# A nanobody against a strand of NAD(P)H-flavin reductase

An asparagine on a β-strand marked this site, its amide side chain lying close to accessible backbone and a loop proline. The target was NAD(P)H-flavin reductase from Psychromonas, and the binder was a nanobody (VHH). All structures were model-generated, and all binding effects were predicted from those interfaces rather than measured.

Target sequence: MPQVTCNVASIEKLNAFLYRIFLAPTKAVSFKAGQYVSVIMGEGDKRHFSIANTPSSELVELHIGATPDNKYAMQVVEKMQSGEPVEVEIANGAAYLREESTRPIILMAGGTGFSYVKSILEQIVEANLENPVYLYWGVKEYSHFYFEDQAKSWSEEHNNIHFHPVVELPEEDWLGKHGYVHQAVLDEFEDLSEFDIYIVGRFEMAKVAREDFIKRGAVIDNIYGDAFAFI

Starting nanobody: QVQLQESGGGLVQAGGSLRLSCAASGSDFSTSMRTWYRQAPGKQREWVATMLKSGRTLYASSVEGRFTLSRDNAKNTVYLQMNSLKPEDTAVYYCNLLRDGDNYWGQGTQVTVSS

Modelled complex:
């Protein structure tokens, strides 16, 4: 993949652990919604982050979860906060949106994997795709939703988009879905054979989800997730 | 070698205005990306505003609605109009110019907003 120098066009902290960063590539770039960049930190040191916007933008949007105990992400944020240019590979990943498909779509994300889903949903809206879209976004506790209002707005503004927030450890006043996000999908659909399914999150969650979805009829060639490249 | 010169800083009372300039000398950089950062004593450098190559502008949430970027391509200069200034805007303001992966910084201009 071509290596491109990018300038940091903006960097803001959204909450205690999450940064929203826009990169301005110095050369024209192309990517597909659902792909990721690799930030080059040195020889043999590449750090991967999902692209959170669409290919039509002149900027590349990243959501970077960075806490003191996560040096992988924190070092990237610190470099970008300095205002130094960054070298990136744009773009990697095979789990991009299949725009030619007319199948209904399940988008399943854990935690900060929402950036991947945001890229895909924005492309669906921008390209006026009419596929039914079922977004399942699972977080450990309610306070971990960082774009819940945006996700609600998509479902309110577009009749083909359905948002299902899932909280693993709910407070007693939570009235929505709870537990594991992939189980929320299984609870709603008896037969997954007609769906395109996009999965982002921790490797073990993605692995279990794919195995269970196949048992429920999902077609393996219609299940997408970059975690599966490691199997 | 490209030189960036910031100017227009100074002391101003809260609610006042200042206009910072970032002039580039050497080659024509009229279409280069220009970014303003600021740094208060004891704090990390903070992104303020960006003029993209296309002319599109981006602003940090802390300054949006109060600060406005503009440019004069004939003078290779980007301006930061700062209105409704607050004491928390007190900092050294740095201009950054980015062209073809090359990164150029000015020496900075002090803005002090008294309460």
């Amino acid at each position: 993949m071509p290596q491109v120098t990018c300038n940091v066009a903006s960097i803001e902290k959204l909450n205690a652990f999450l940064y929203r960063i826009f990169l301005a590539p110095t050369k024209a770039v192309s990517f597909k919604a659902g792909q990721y960049v690799s930030v080059i930190m040195g020889e043999g040191d590449k750090r991967h982050f999902s692209i959170a916007n669409t290919p039509s933008s002149e900027l590349v949007e990243l959501h970077i979860g960075a806490t003191p105990d996560n040096k992988y992400a924190m070092q990237v944020v610190e470099k970008m906060q300095s205002g130094e240019p960054v070298e990136v590979e744009i773009a990697n990943g095979a789990a991009y949106l299949r725009e030619e498909s007319t199948r209904p779509i399940i988008l399943m994300a854990g935690g900060t994997g929402f950036s991947y889903v945001k890229s895909i949903l924005e492309q669906i809206v921008e390209a006026n795709l009419e596929n039914p879209v079922y977004l399942y976004w699972g977080v450990k506790e309610y306070s971990h939703f960082y774009f819940e209002d945006q996700a609600k707005s998509w479902s309110e503004e577009h009749n083909n988009i359905h948002f299902h927030p899932v909280v693993e450890l709910p407070e007693e006043d939570w009235l929505g879905k709870h537990g594991y996000v992939h189980q929320a999908v299984l609870d709603e659909f008896e037969d997954l054979s007609e769906f395109d399914i996009y999965i982002v999150g921790r490797f073990e969650m993605a692995k279990v989800a794919r195995e269970d979805f196949i048992k429920r009829g999902a077609v393996i060639d219609n299940i997408y997730g970059d975690a599966f490249a490691f199997i | 070698q490209v030189q960036l010169q910031e100017s227009g800083g100074g002391l101003v009372q809260a609610g006042g205005s200042l206009r910072l300039s970032c002039a580039a000398s050497g080659s024509d950089f009229s279409t280069s990306m220009r970014t303003w950062y600021r740094q208060a004593p004891g704090k990390q450098r903070e992104w303020v505003a960006t003029m993209l190559k296309s002319g599109r502008t981006l602003y940090a949430s802390s300054v949006e609605g109060r600060f406005t970027l503009s440019r004069d391509n004939a003078k290779n200069t980007v301006y930061l109009q700062m209105n409704s200034l607050k004491p928390e805007d007190t900092a050294v303001y740095y201009c950054n110019l980015l062209r073809d992966g090359d990164n150029y910084w000015g020496q900075g201009t002090q803005v002090t907003v008294s309460s």

Numbering ran sequentially along each chain, without an antibody scheme, and the target's asparagine was N7. Further along that strand, binder W47 and T50 hydrogen-bonded to the backbone of target A9, and binder S61 to target E12. The nanobody's CDR2 loop met target E58 and L59, while its CDR3 and framework met the target loop running from G83 to P85. Each step made substitutions in the baseline, the best design up to that point.

## The face over target N7

Step 1 was T31D/M33Q/L98F. In CDR1, T31 had no lasting contact and M33 lay against target N7 and A24; in CDR3, L98 also touched N7. When these substitutions were modeled, the complex was greatly stabilized, and all three entered the baseline.

Q33 stayed against target N7 and hydrogen-bonded to the backbone of V8, while F98 spread across target N7, T26 and P85. D31 made no lasting contact, but binder R56 gained a salt bridge to target E58. An amide suits accessible backbone, and an aromatic ring packs well against proline, so both plausibly helped, although no substitution could be credited alone.

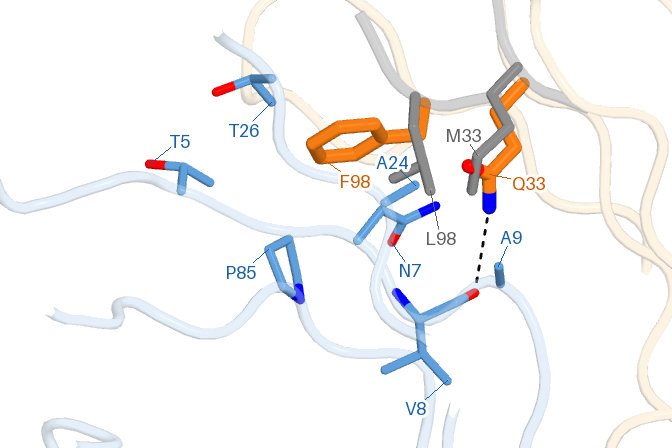
L98F and M33Q are shown with old side chains in gray and new ones in orange, among blue target residues including N7, V8, T26 and P85. Dashes in these pictures mark polar contacts in a single prediction; the text counts only contacts that most of the models share.

Step 2, F98R, replaced the ring that covered target N7, T26 and P85. If tested, this variant should come out far behind the baseline. R98 touched target N7, E84 and P85 and hydrogen-bonded to the G83 backbone, but no longer reached T26. Binder Q33 also lost its packing against target N7, as did binder N103 against P85. A flexible, charged chain probably supported this cluster less well than a flat ring.

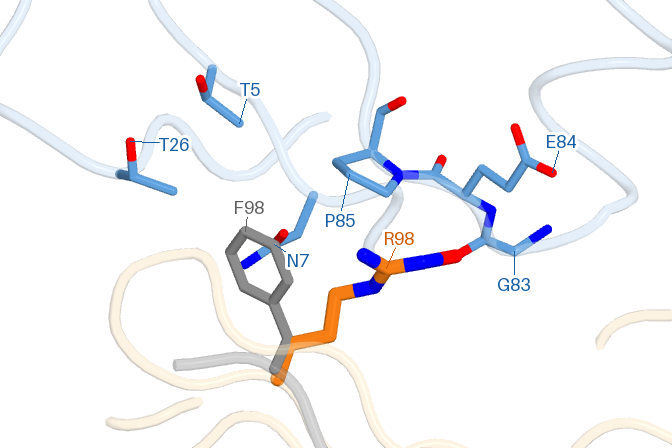
F98R is shown near target N7, T26, G83, E84 and P85.

Step 3 was Q33M/D100G/G101D. Q33 had engaged target N7 and the V8 backbone, whereas in CDR3, D100 had no persistent partner and G101 only grazed target P85. With these substitutions, affinity was predicted to decrease sharply. No reliable placement of the nanobody emerged. Methionine lacks the amide that bonded to V8, but moving a glycine could also have reshaped CDR3.

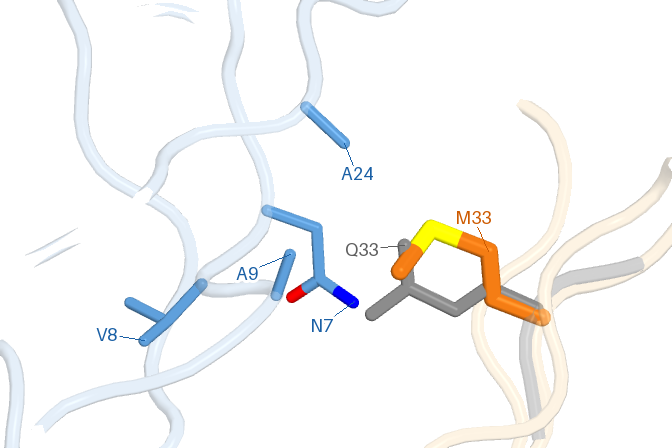
Q33M is shown near target N7, V8, A9 and A24, with the variant laid onto the baseline's pose.

## CDR2 along the strand

Step 4, Y59W, enlarged a residue that only brushed target E12. The predicted outcome was a loss of binding. W59 made the same marginal contact, so the contacts did not explain the result.

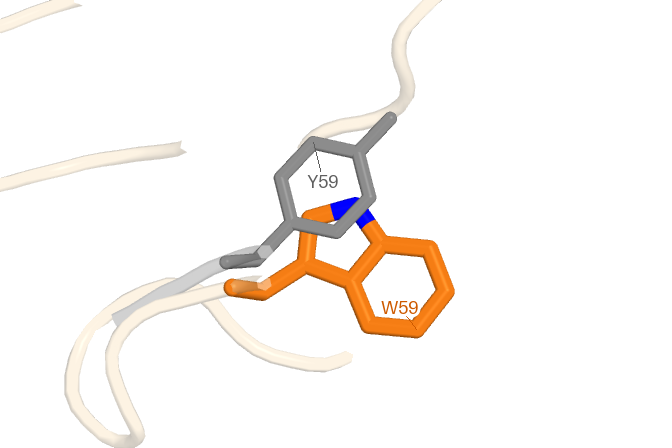
Y59W is shown with no target residue close enough to be drawn.

Step 5, T50H, changed the threonine that rested on target A9 and hydrogen-bonded to its backbone. When it was modeled, the complex was strongly destabilized. The binding geometry became uncertain. An imidazole ring probably could not reproduce the close approach of threonine's short, hydroxyl-bearing side chain.

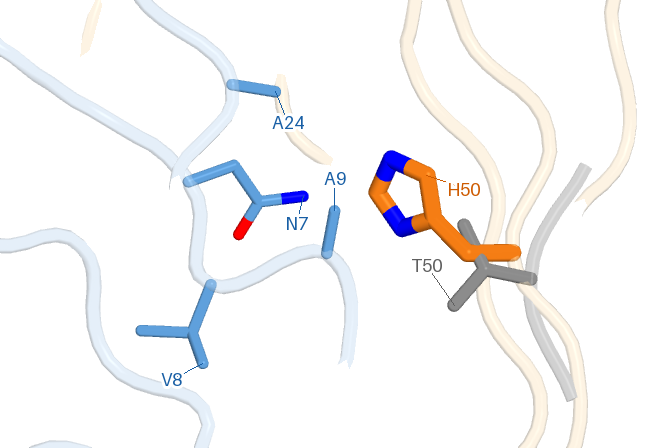
T50H is shown beside target N7, V8, A9 and A24.

## The target loops at E58 and P85

Step 6 was R56H/F98Y/N103P. R56 had formed the salt bridge to target E58, F98 had covered target N7, T26 and P85, and N103 had touched target P85 while hydrogen-bonding to the G83 backbone. In a test, this combination would be expected to fall far behind the baseline.

H56 scarcely reached target E58. Y98 kept target N7 and P85 and bonded to the G83 backbone, but lost T26, and P103 retained only the P85 contact. Binder Q33 stopped packing against N7. The missing salt bridge, the altered packing and proline's constraint on the backbone could each have contributed.

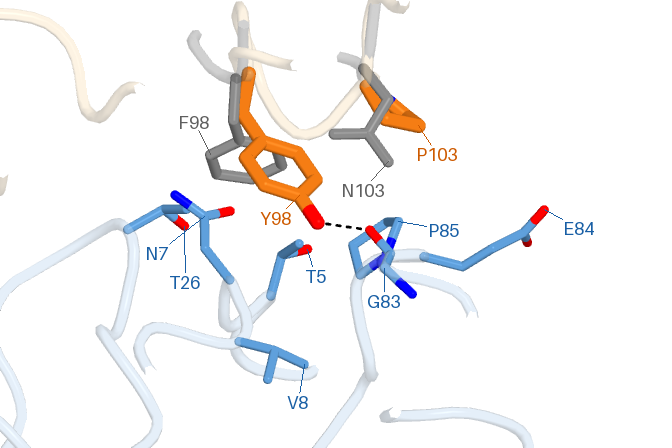
F98Y and N103P are shown near target N7, T26, G83 and P85.

Step 7, N103S, shortened that same neighbor of target G83 and P85. Affinity was predicted to increase, and S103 joined the baseline. Serine kept the contact with P85 and gave up the hydrogen bond to G83. The contacts offered no direct explanation, though a smaller side chain may have fitted more easily against the loop.

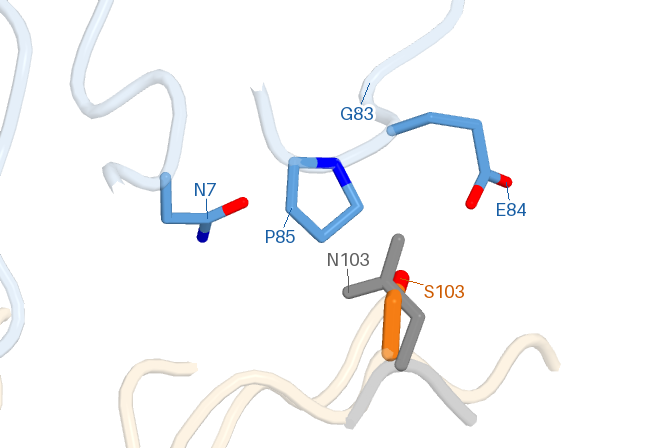
N103S is shown beside target N7, G83, E84 and P85.

Step 8 was S54T/R56V/S103Y. Binder S54 and R56 had held target E58 through a hydrogen bond and a salt bridge, respectively, and S103 had rested on target P85. The computed outcome was a large loss of binding. The complex had no dependable arrangement from which to read contacts. Valine cannot form a salt bridge and tyrosine needs far more room than serine, so either was a plausible cause.

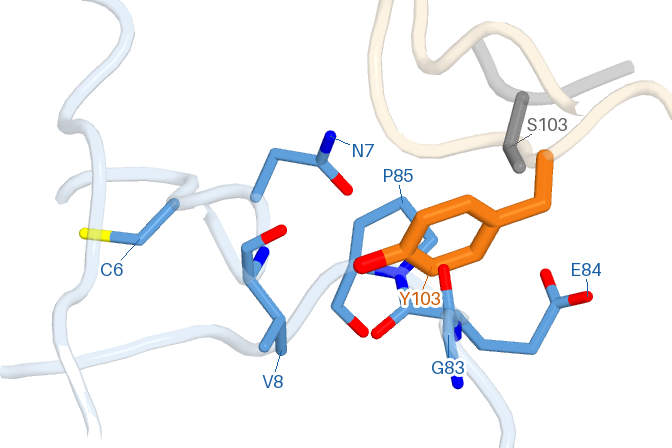
S103Y is shown near target N7, G83, E84 and P85, with the variant superimposed on the baseline's pose.

## CDR2 between target A9 and L59

Step 9 was L52V/S54T/L58F. Binder L52 had lain against target E58 and L59, binder S54 had bonded to E58, and binder L58 had touched target A9. When the trio was modeled, the complex was heavily destabilized. The nanobody's position was left unresolved. Shrinking one leucine while enlarging the other may have spoiled the fit of this surface, although S54T could not be excluded.

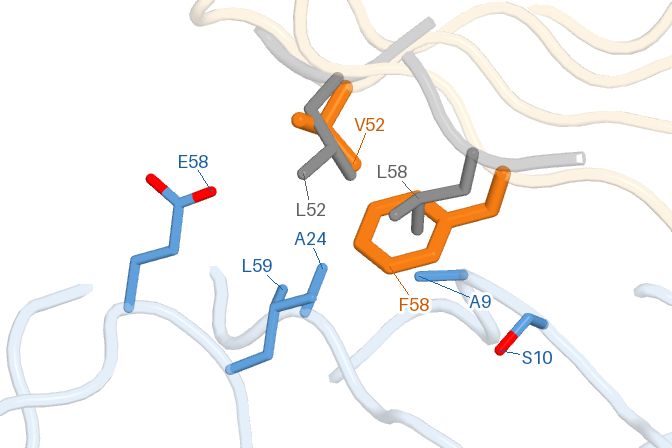
L58F and L52V are shown near target A9, A24, E58 and L59.

Step 10, L52F/S54A/F98M, changed the same two neighbors of target E58, along with the ring over target N7, T26 and P85. If tested, it should trail the baseline by a wide margin. No trustworthy pose was found. Alanine removed a hydrogen-bonding hydroxyl, methionine removed an aromatic face and phenylalanine added bulk to CDR2, but their effects could not be separated.

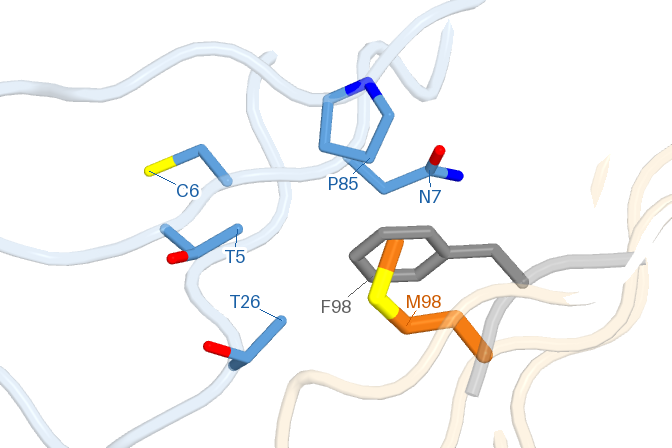
F98M is shown near target N7, T26 and P85.

Step 11, T50I, returned to the threonine bonded to the backbone of target A9. With this substitution, affinity was expected to drop steeply. The nanobody could not be placed with confidence. Isoleucine keeps threonine's β-branch but has an ethyl group in place of the hydroxyl, which suggested that the hydrogen bond, the small size or both mattered.

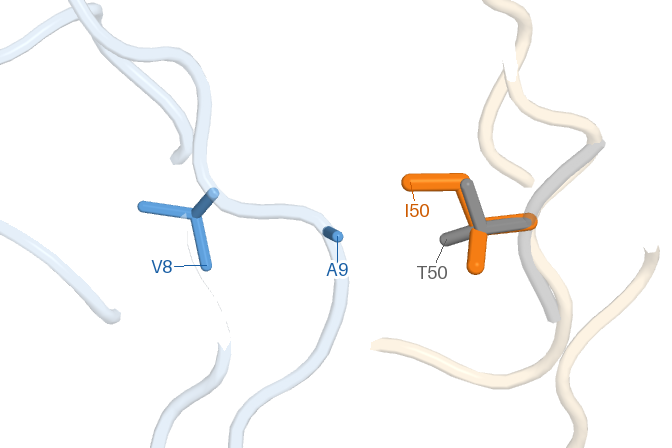
T50I is shown beside target V8 and A9, with the variant laid onto the baseline's pose.

## The strand and its neighboring loops

Step 12 made S103Y alone, replacing the serine that touched target P85. The predicted outcome was a large loss of binding. Y103 reached target N7, G83, E84 and P85 and hydrogen-bonded to the V8 backbone. Binder Q33 lost its own bond to V8 and exchanged its packing against N7 for a hydrogen bond, while binder Y37 lost contact with G83. The tyrosine appeared to make its contacts by displacing better ones.

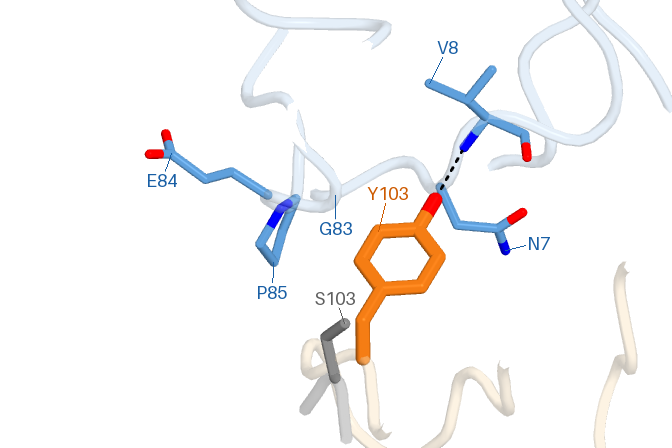
S103Y is shown among target N7, V8, G83, E84 and P85.

Step 13, T50M, put a long, flexible side chain where threonine had met target A9. When it was modeled, the complex was destabilized. The nanobody adopted a different pose, with M50 against target E194 and F195. Like histidine and isoleucine, methionine is larger than threonine and lacks its hydroxyl, which probably made the original fit less favorable.

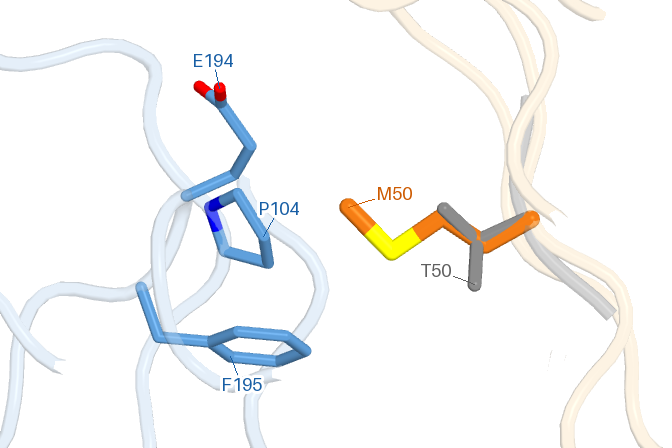
T50M is shown near target P104, E194 and F195, with the baseline binder laid onto the new pose.

Step 14 was L52I/L58F/G101N. Binder L52 had contacted target E58 and L59, binder L58 had contacted target A9, and binder G101 had skimmed target T5, T26 and P85. Put to a test, this variant should finish far behind the baseline.

I52 kept only target E58, F58 moved from target A9 to L59, and N101 settled against target T5. The rearranged CDR2 packing may have been costly, as may the loss of a flexible glycine in CDR3.

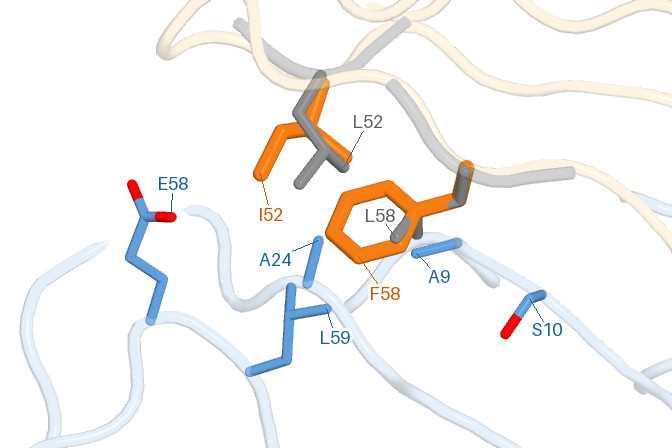
L52I and L58F are shown near target A9, S10, E58 and L59.

Step 15 was L58N/N96S/F98H. Binder L58 had rested on target A9, N96 had lightly touched target N7 and G83, and F98 had spanned target N7, T26 and P85. Affinity was predicted to decrease.

The pose changed: N58 hydrogen-bonded to the backbone of target V8 and G83, S96 had no stable contact, and H98 lay against target E12 and K13, bonding to the K13 backbone. Making two hydrophobic contact residues polar may have removed packing that favored the original orientation.

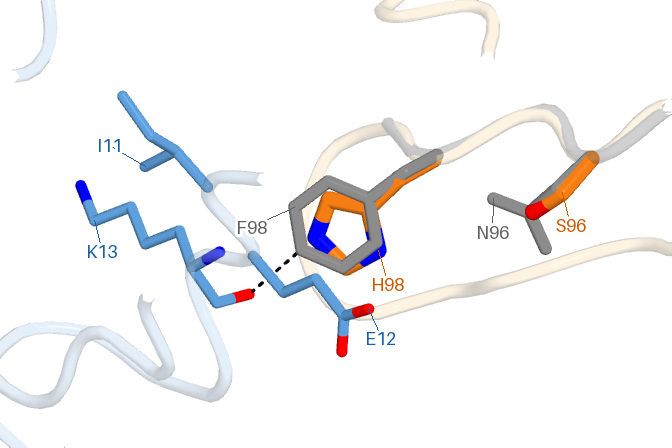
F98H and N96S are shown with target I11, E12 and K13, the baseline binder being superimposed on the new pose.

Step 16 was Q33L/F98T/S103H. Q33 had engaged target N7 and V8, F98 had covered target N7, T26 and P85, and S103 had touched P85 as well. The modeled outcome was a severe loss of binding.

L33 touched target A9 instead, T98 reached only target N7, and H103 lay against target E84 and P85. In the framework, binder Y37 and W105 both left target G83, and W105 lost a hydrogen bond to E84. Together, the substitutions seemed to loosen the hold on both strand and loop.

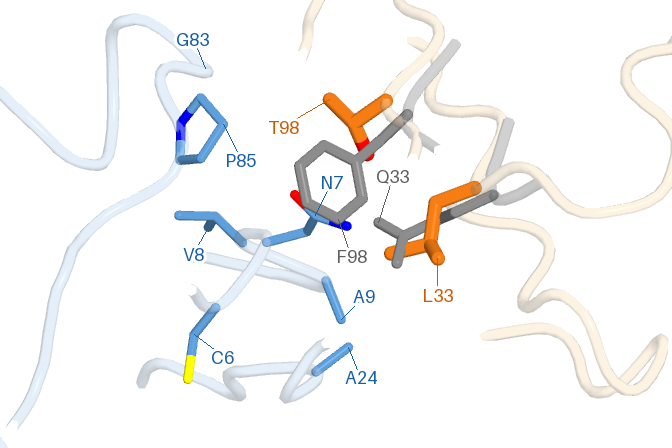
F98T and Q33L are shown near target N7, V8, A9, G83 and P85.

Step 17, S103R, put a long cationic side chain in place of the serine against target P85. When it was modeled, the complex was greatly destabilized. The nanobody bound in another pose, where R103 formed a salt bridge with target D191 and a hydrogen bond with S193. As with tyrosine, the side chain was probably too large for its original setting.

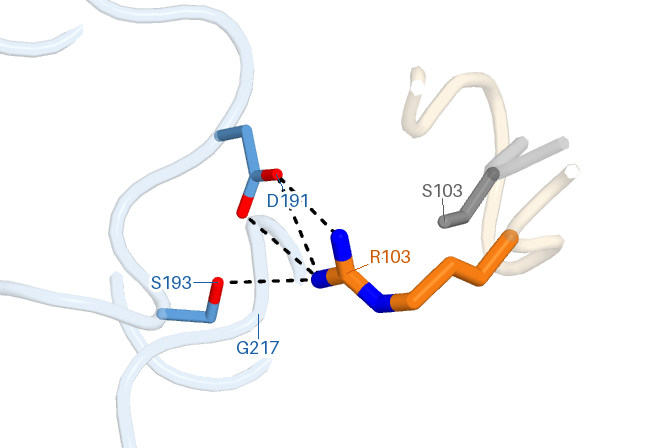
S103R is shown near target D191, S193 and G217, with the baseline binder laid onto the new pose.

## The whole interface

The best design was the baseline set in step 7. It carried T31D/M33Q/L98F/N103S and was predicted to bind far better than the starting nanobody, through a confidently modeled interface.

Final nanobody: QVQLQESGGGLVQAGGSLRLSCAASGSDFSDSQRTWYRQAPGKQREWVATMLKSGRTLYASSVEGRFTLSRDNAKNTVYLQMNSLKPEDTAVYYCNLFRDGDSYWGQGTQVTVSS

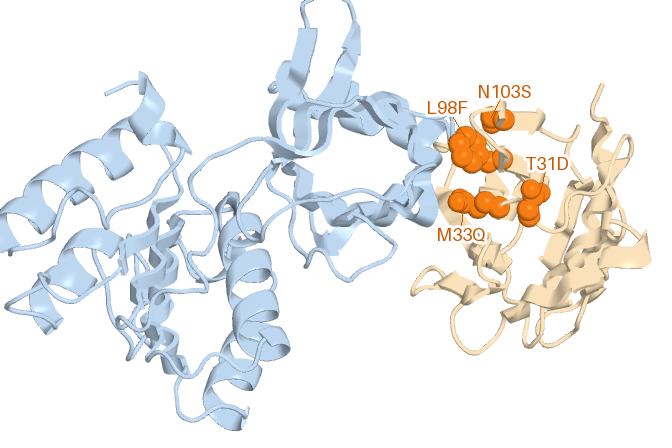
The final complex is shown with the target in pale blue, the binder in pale orange and the side chains that differ from the start as orange spheres.

The predictions favored a binder that hydrogen-bonded to the backbone of the target strand and packed closely around it. Binder Q33 offered an amide to target V8, while binder W47 and T50 bonded to target A9. Position 50 appeared to need a small hydroxyl-bearing residue, since histidine, isoleucine and methionine each lowered predicted binding. Over target N7, T26 and P85, phenylalanine was preferred at binder position 98, with a small serine nearby at 103. Single substitutions supported the preferences at 50, 98 and 103, whereas the evidence for Q33 came only from combinations, and D31 had no evident role.

At target E58, the favored design kept binder L52 for packing, S54 for a hydrogen bond and R56 for a positive charge, with binder L58 against target A9; these too were changed only in groups. Binder Y37 and W105 against target G83, and binder S61 at target E12, completed the interface but, like W47, were never varied. The predictions argued against bulk at binder positions 50 and 103, against giving up the phenylalanine at 98, and against gaining new contacts at the expense of those already made around target N7 and V8.